# Designing a minibinder for a DUF3558 domain-containing protein

The target is a bacterial DUF3558 domain-containing protein, possibly just one domain of it.

Target sequence: MAAVLALSVAATACSGRVPSDGFKDLHYGMSLDELRSKGFACQLDDYFCGPAPDAEAKYTLFGKEASVRVETAKGKLVAITVHVDLSSDELIELYKKEFGNPKTFTYRSLGGQSERQFWHSGNRAAIAVTRSVTRGDMSVFGVTTSSAQYLGPEATKELLEEASTNTVQSRDF

Starting binder sequence: MTAKEVIRDLLDIGRKLPAKNFDSYHKALSFLKSNSDLGKSIEFAKSLLENETNERARFYLKQMIRDLEEFVEEQSQ

This is the structural model for those sequences.
Amino acid sequence: MAAVLALSVAATACSGRVPSDGFKDLHYGMSLDELRSKGFACQLDDYFCGPAPDAEAKYTLFGKEASVRVETAKGKLVAITVHVDLSSDELIELYKKEFGNPKTFTYRSLGGQSERQFWHSGNRAAIAVTRSVTRGDMSVFGVTTSSAQYLGPEATKELLEEASTNTVQSRDF
Amino acid sequence: MTAKEVIRDLLDIGRKLPAKNFDSYHKALSFLKSNSDLGKSIEFAKSLLENETNERARFYLKQMIRDLEEFVEEQSQ
């Protein structure tokens, strides 16, 4: 009965085929009541909503235990963040095997410069991984912690706009 | 940088941190995102830092406070 997320790498080797509806049993547009049934007691506008403290995370990502947080806006799930004990580079490579080469842009950040790598299906859904390009506090965790964002339609549009803006600026001659 | 970009960057850091042991950082971010007064957000973060004992959480919370103070100082110039 092994669920093979894997899937079928051979069957789905097209770029841009990210999950369009969310992460596992968490879906964009879920109401607060639906989220509560999954163990997430979220507020109407909540950017850091996790399962109850006593509840054990039941999620995995690429076969590793994962910790999940959701963001809500106007009482609906809009984004999902999945923490896993992998480095950003390892996580990006695993997503590359699933979805092909990501789109990439850099932007100026508080710690210097950050890089965002992402895969998307139109303007409906995206998966993004962000890493710092300059030295920062990531060395304190070593290579053991990173996250991926699963973005619903509104957040995907914002990501695509951000990517377009930074691409234009980097090519300004 | 704009205030929106500062908040984005702090959220990106928060999303990389586990929920356990980093409650103070996430509380400070929630306050910051829901509040238009950066001075009050800095004061709240400092009060959380005063009671935080986890060394990693203290590190990130101190960095958030520094980043916010530097941003506020830059806006006054």

All structures and binding effects here are computed predictions that only experiments could confirm.

## Trial 1

Q: Does K16→M, in helix 1, make this binder stickier to the target?

A: Yes, it is predicted to be stickier. Both side chains rest against target T130 and M138. Methionine gives up lysine's hydrogen bond to the T130 backbone, but reaches target R131 and forms a backbone hydrogen bond to target H83, which binder R15 loses. A flexible, uncharged chain may suit this spot. The variant becomes the parent, the best design so far, on which further swaps are made.

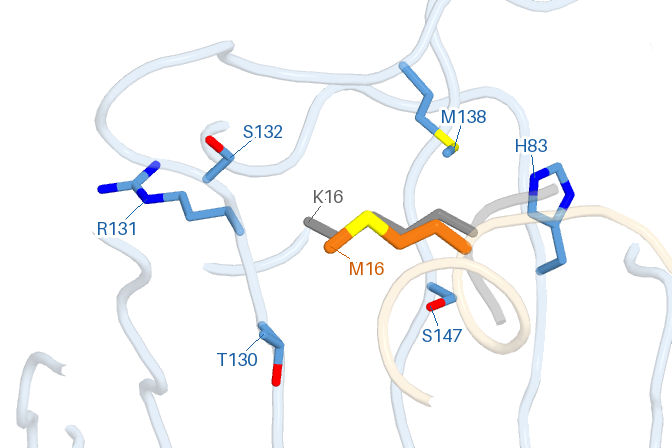
K16→M beside target H83, T130, R131 and M138, with the old side chain gray, the new one orange and target residues blue. These views use one predicted model apiece and draw its polar contacts as dashes; the description keeps to bonds found in a majority of the models.

## Trial 2

Q: Does the variant combining D9→S and L11→F in helix 1 with Q63→M in helix 4 lose affinity?

A: No, it gains predicted affinity. S9 keeps aspartate's contacts with target S109 and L110, while F11, like leucine, lies against target Y47 and F48. M63 meets target R135, whereas glutamine has no steady partner. Better nonpolar packing may help, but no single swap can be credited. All three carry forward.

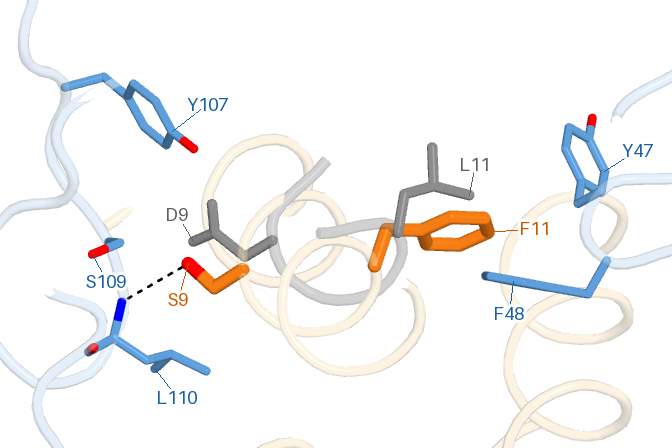
D9→S and L11→F with target Y47, F48, Y107, S109 and L110.

## Trial 3

Q: Could M16→L, in helix 1, weaken the interaction?

A: Yes, it is predicted to weaken it greatly. Methionine's packing against target T130 and backbone hydrogen bond to H83 dwindle to glancing contacts, and the binder shifts. Leucine is also nonpolar, so its shorter, branched shape is the likely problem. M16 stays.

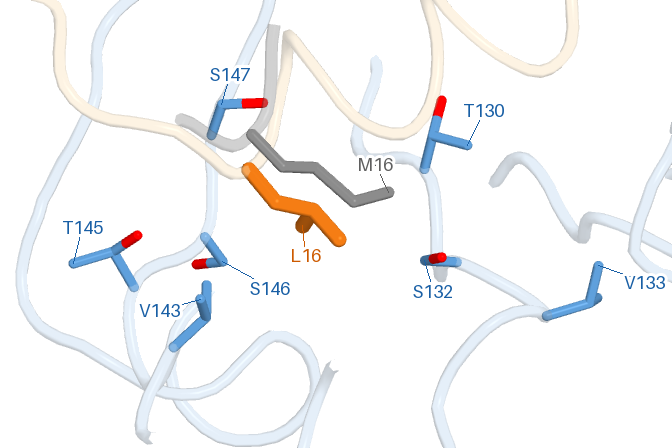
M16→L near target T130, T145, S146 and S147.

## Trial 4

Q: I need a binder at least as good as the parent. Does M63→Y, in helix 4, clear that bar?

A: No, its predicted binding falls far short. Tyrosine keeps methionine's contact with target R135 and adds a hydrogen bond to it. Elsewhere, binder M1 and L10 lose touch with target R108 and L110, respectively. These mixed changes do not readily explain so large a drop.

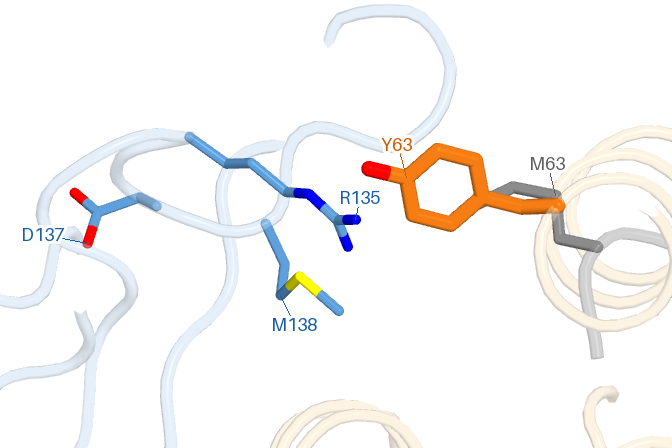
M63→Y beside target R135, D137 and M138.

## Trial 5

Q: Does A19→E, in the loop after helix 1, make the binder stickier?

A: No, it is modelled as much less sticky. Alanine sits against target R69, but the variant docks differently, with glutamate forming a salt bridge to target R108 and contacting S109 and G111. An acid placed near an arginine need not pair with it, and the parent's arrangement may depend on a small residue here.

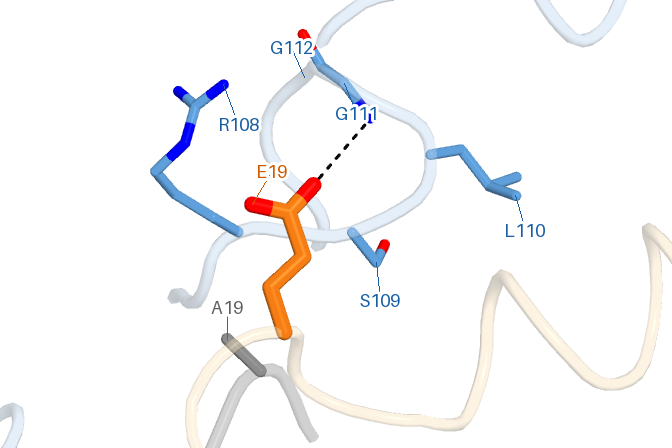
A19→E with target R108, S109 and G111, the parent overlaid on the variant's pose.

## Trial 6

Q: Does the P18→S variant, altered in the same loop, lose affinity?

A: Yes, much of the predicted affinity is lost. Proline presses against target H83, whereas serine finds no lasting partner. Proline's ring probably supplies both a packing surface and a restraint on the loop's shape.

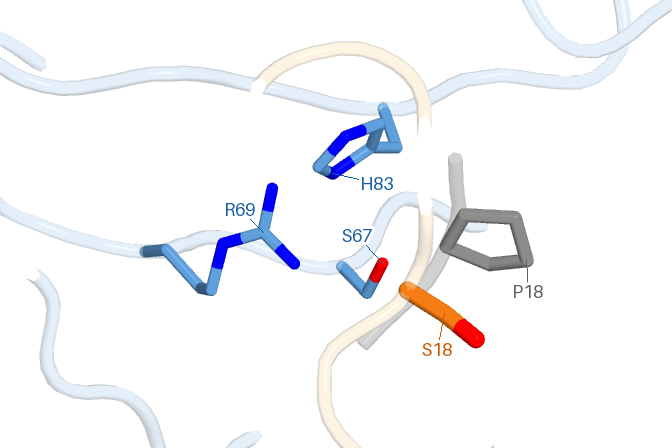
P18→S near target S67, R69 and H83.

## Trial 7

Q: Could R66→H, in helix 4, weaken the interaction?

A: Yes, weaker binding is expected. Arginine lies near the similarly charged target R135, and histidine makes no consistent contact. Removing that repulsion might seem helpful, but the salt bridge from binder E5 to target R108 also disappears, which may outweigh any relief.

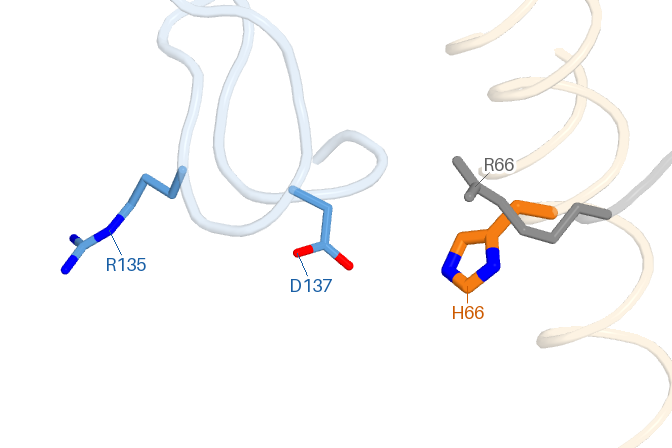
R66→H with target R135 and D137.

## Trial 8

Q: Does R8→V, in helix 1, give a binder at least as good as the parent?

A: No, it is predicted to fall far short. Arginine lies against target Y107 and forms a salt bridge with E162, despite the nearby positive charge of target R116. The variant cannot be placed reliably on the target. Valine presumably lacks the reach and charge for this role.

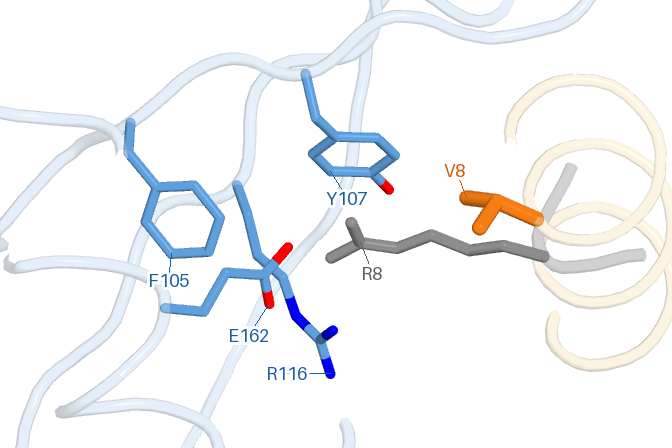
R8→V overlaid on the parent's pose, with target F105, Y107, R116 and E162.

## Trial 9

Q: Does reversing that charge with R8→E make the binder stickier?

A: No, it is computed to be far less sticky, with no dependable docking arrangement. Glutamate could in principle pair with target R116, but it would also face target E162, arginine's acidic partner. Together, the swaps at this position suggest a need for a long, positive side chain.

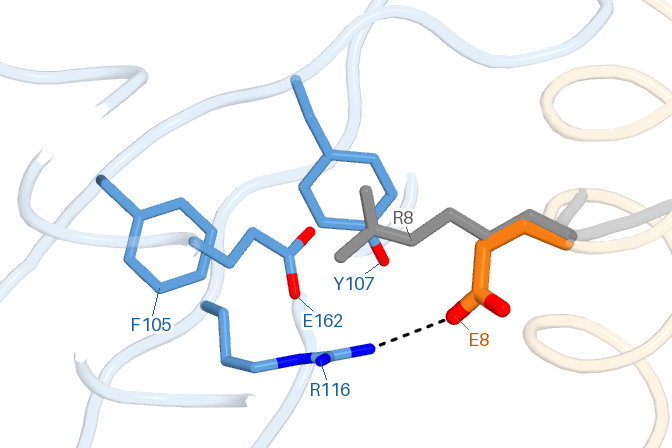
R8→E beside target F105, Y107, R116 and E162.

## Trial 10

Q: Does I13→Y, in helix 1, cost the binder affinity?

A: Yes, predicted affinity drops sharply. Isoleucine only grazes target R135 and M138, and the variant's placement is uncertain, so contacts offer little explanation. The larger ring might crowd the interface or disturb the binder's own fold.

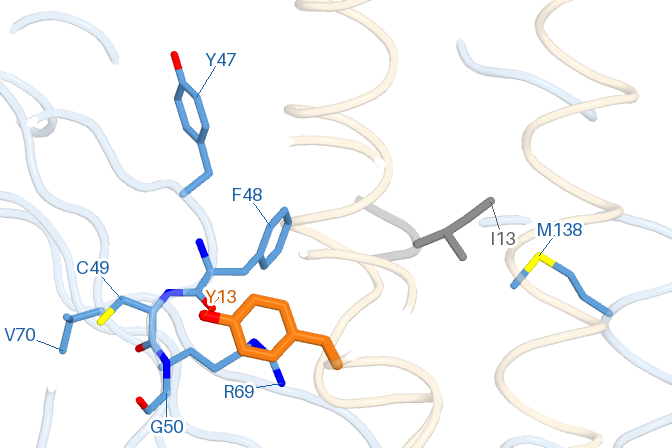
I13→Y superimposed on the parent's pose, with target Y47, F48, R69 and M138.

## Trial 11

Q: Could H26→F, in helix 2, weaken the interaction?

A: Unlikely; it is predicted to strengthen it. Both rings lie against target F48 and R69, but the more hydrophobic phenylalanine may fit better against an aromatic ring and arginine's long chain. Binder R15 also gains a salt bridge to target E71, and binder A19 gains contacts with target P51 and S67. This variant becomes the parent.

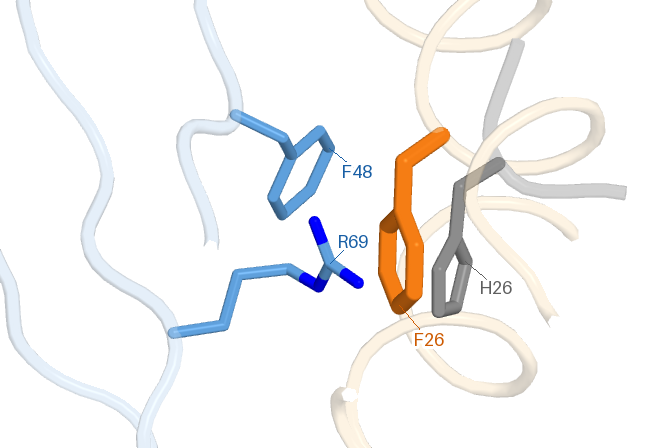
H26→F with target F48 and R69.

## Trial 12

Q: The new parent sets the bar. Does Y60→S, in helix 4, clear it?

A: No, its modelled binding falls short. Tyrosine merely brushes target M138, while serine contacts target F141. Despite added packing elsewhere, hydrogen bonds from binder A19 to target S67 and from binder S30 to target F48 vanish. Those losses may matter more than the gains.

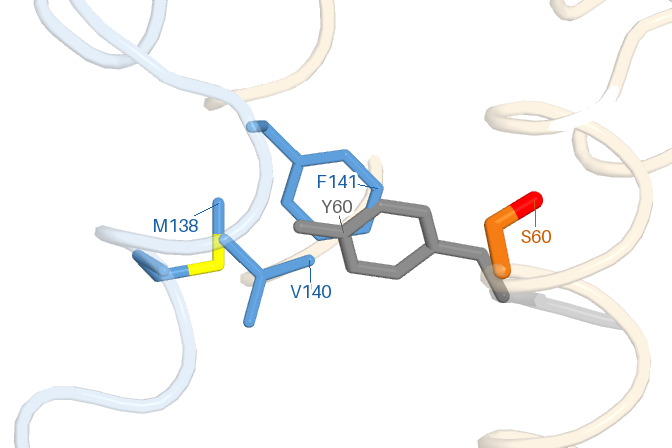
Y60→S near target M138, V140 and F141.

## Trial 13

Q: Does E5→L, in helix 1, make the binder stickier?

A: No, it is predicted to be far less sticky. Glutamate forms a salt bridge with target R108, which leucine cannot do, and no trustworthy placement emerges for the variant. The charge pair probably helps anchor the start of the helix.

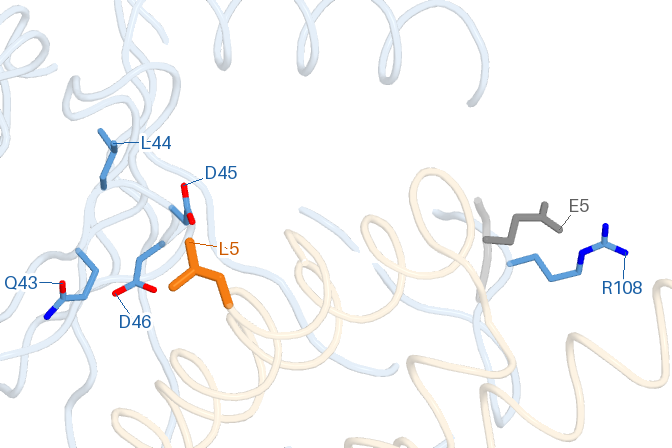
E5→L overlaid on the parent's pose, with target Q43, D45, D46 and R108.

## Trial 14

Q: Does the variant combining the loop swaps L17→H and F22→Y with K33→Q in helix 2 lose affinity?

A: Yes, the computed loss is large. In the parent, L17 skims target H83 and M138, F22 meets target F141, and K33 lies against target Y47. The variant has no convincing docked position. Added polarity in the loop or the missing lysine could be responsible, but their effects cannot be separated.

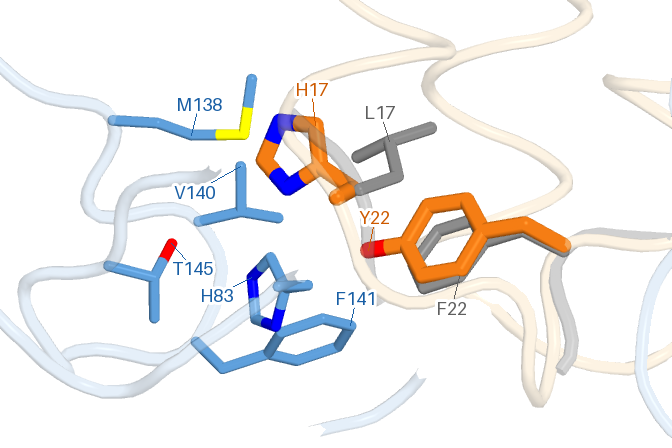
L17→H and F22→Y superimposed on the parent's pose, with target H83, M138 and F141.

## Trial 15

Q: Could M16→F, in helix 1, weaken the interaction?

A: Yes, much weaker binding is expected. Phenylalanine keeps the backbone hydrogen bond to target H83 and the packing against T130, but trades target M138 for S132. Binder D23 also loses its salt bridge to target R69. Since leucine fares poorly too, this site seems to prefer methionine's slender flexibility over hydrophobicity alone.

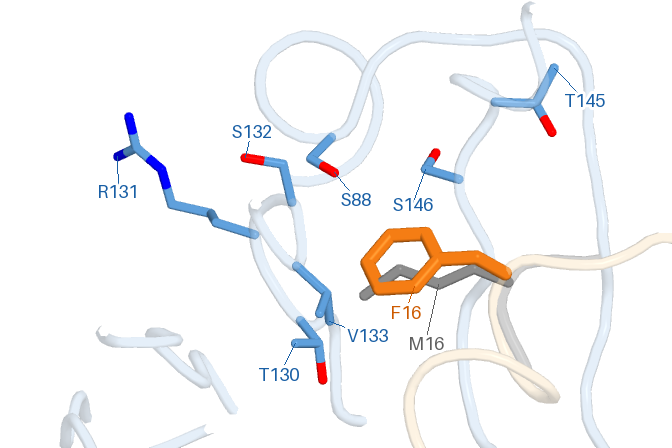
M16→F beside target T130, R131, S132 and T145.

## Trial 16

Q: I need to match or beat the parent. Does K33→E, in helix 2, manage that?

A: No, the prediction puts it far behind. Lysine rests against target Y47, while the variant cannot be positioned with confidence. A long, positive side chain plausibly suits tyrosine's electron-rich ring better than a shorter acid does.

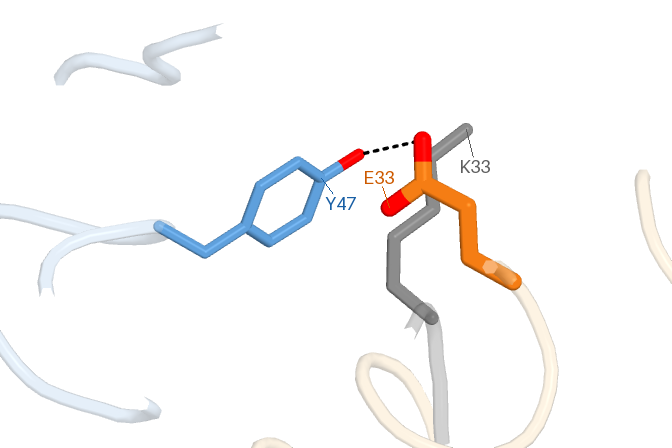
K33→E beside target Y47.

## What this target wants

The best design comes from trial 11 and carries D9→S, L11→F, K16→M, H26→F and Q63→M. It is predicted to bind far better than the starting binder, with a confidently modelled interface.

Final binder sequence: MTAKEVIRSLFDIGRMLPAKNFDSYFKALSFLKSNSDLGKSIEFAKSLLENETNERARFYLKMMIRDLEEFVEEQSQ

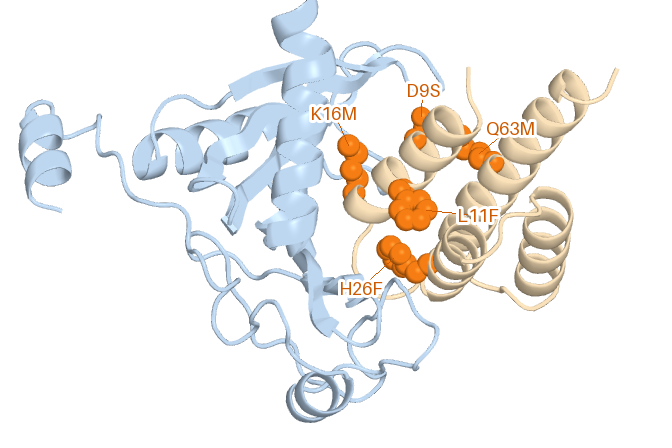
The whole final complex, with the target pale blue, the binder pale orange and side chains that differ from the start shown as orange spheres.

Along binder helix 1, the predictions favor an acid at position 5 facing target R108, arginine at 8 facing target Y107 and E162, and flexible methionine at 16 against target T130 and M138. Binder D12 and R15 add polar links to target Y107 and E71, respectively, though neither is tested by a swap.

In the binder's loop, they favor rigid P18 against target H83 and small A19 beside target S67 and R69. The target's aromatic patch, Y47 and F48, appears to suit phenylalanine at binder position 26 and lysine at 33. Binder F11 also meets this patch, but it, S9 and M63 are supported only as a group, and M63 shows no steady target contact in the final model.

The predictions argue against removing the charges at binder positions 5 and 8, placing acids at 8, 19 or 33, and using branched or aromatic residues at 16. They also disfavor tyrosine at 13 or 63, serine at 18 or 60, and histidine at 66, so even positions with little target contact call for care.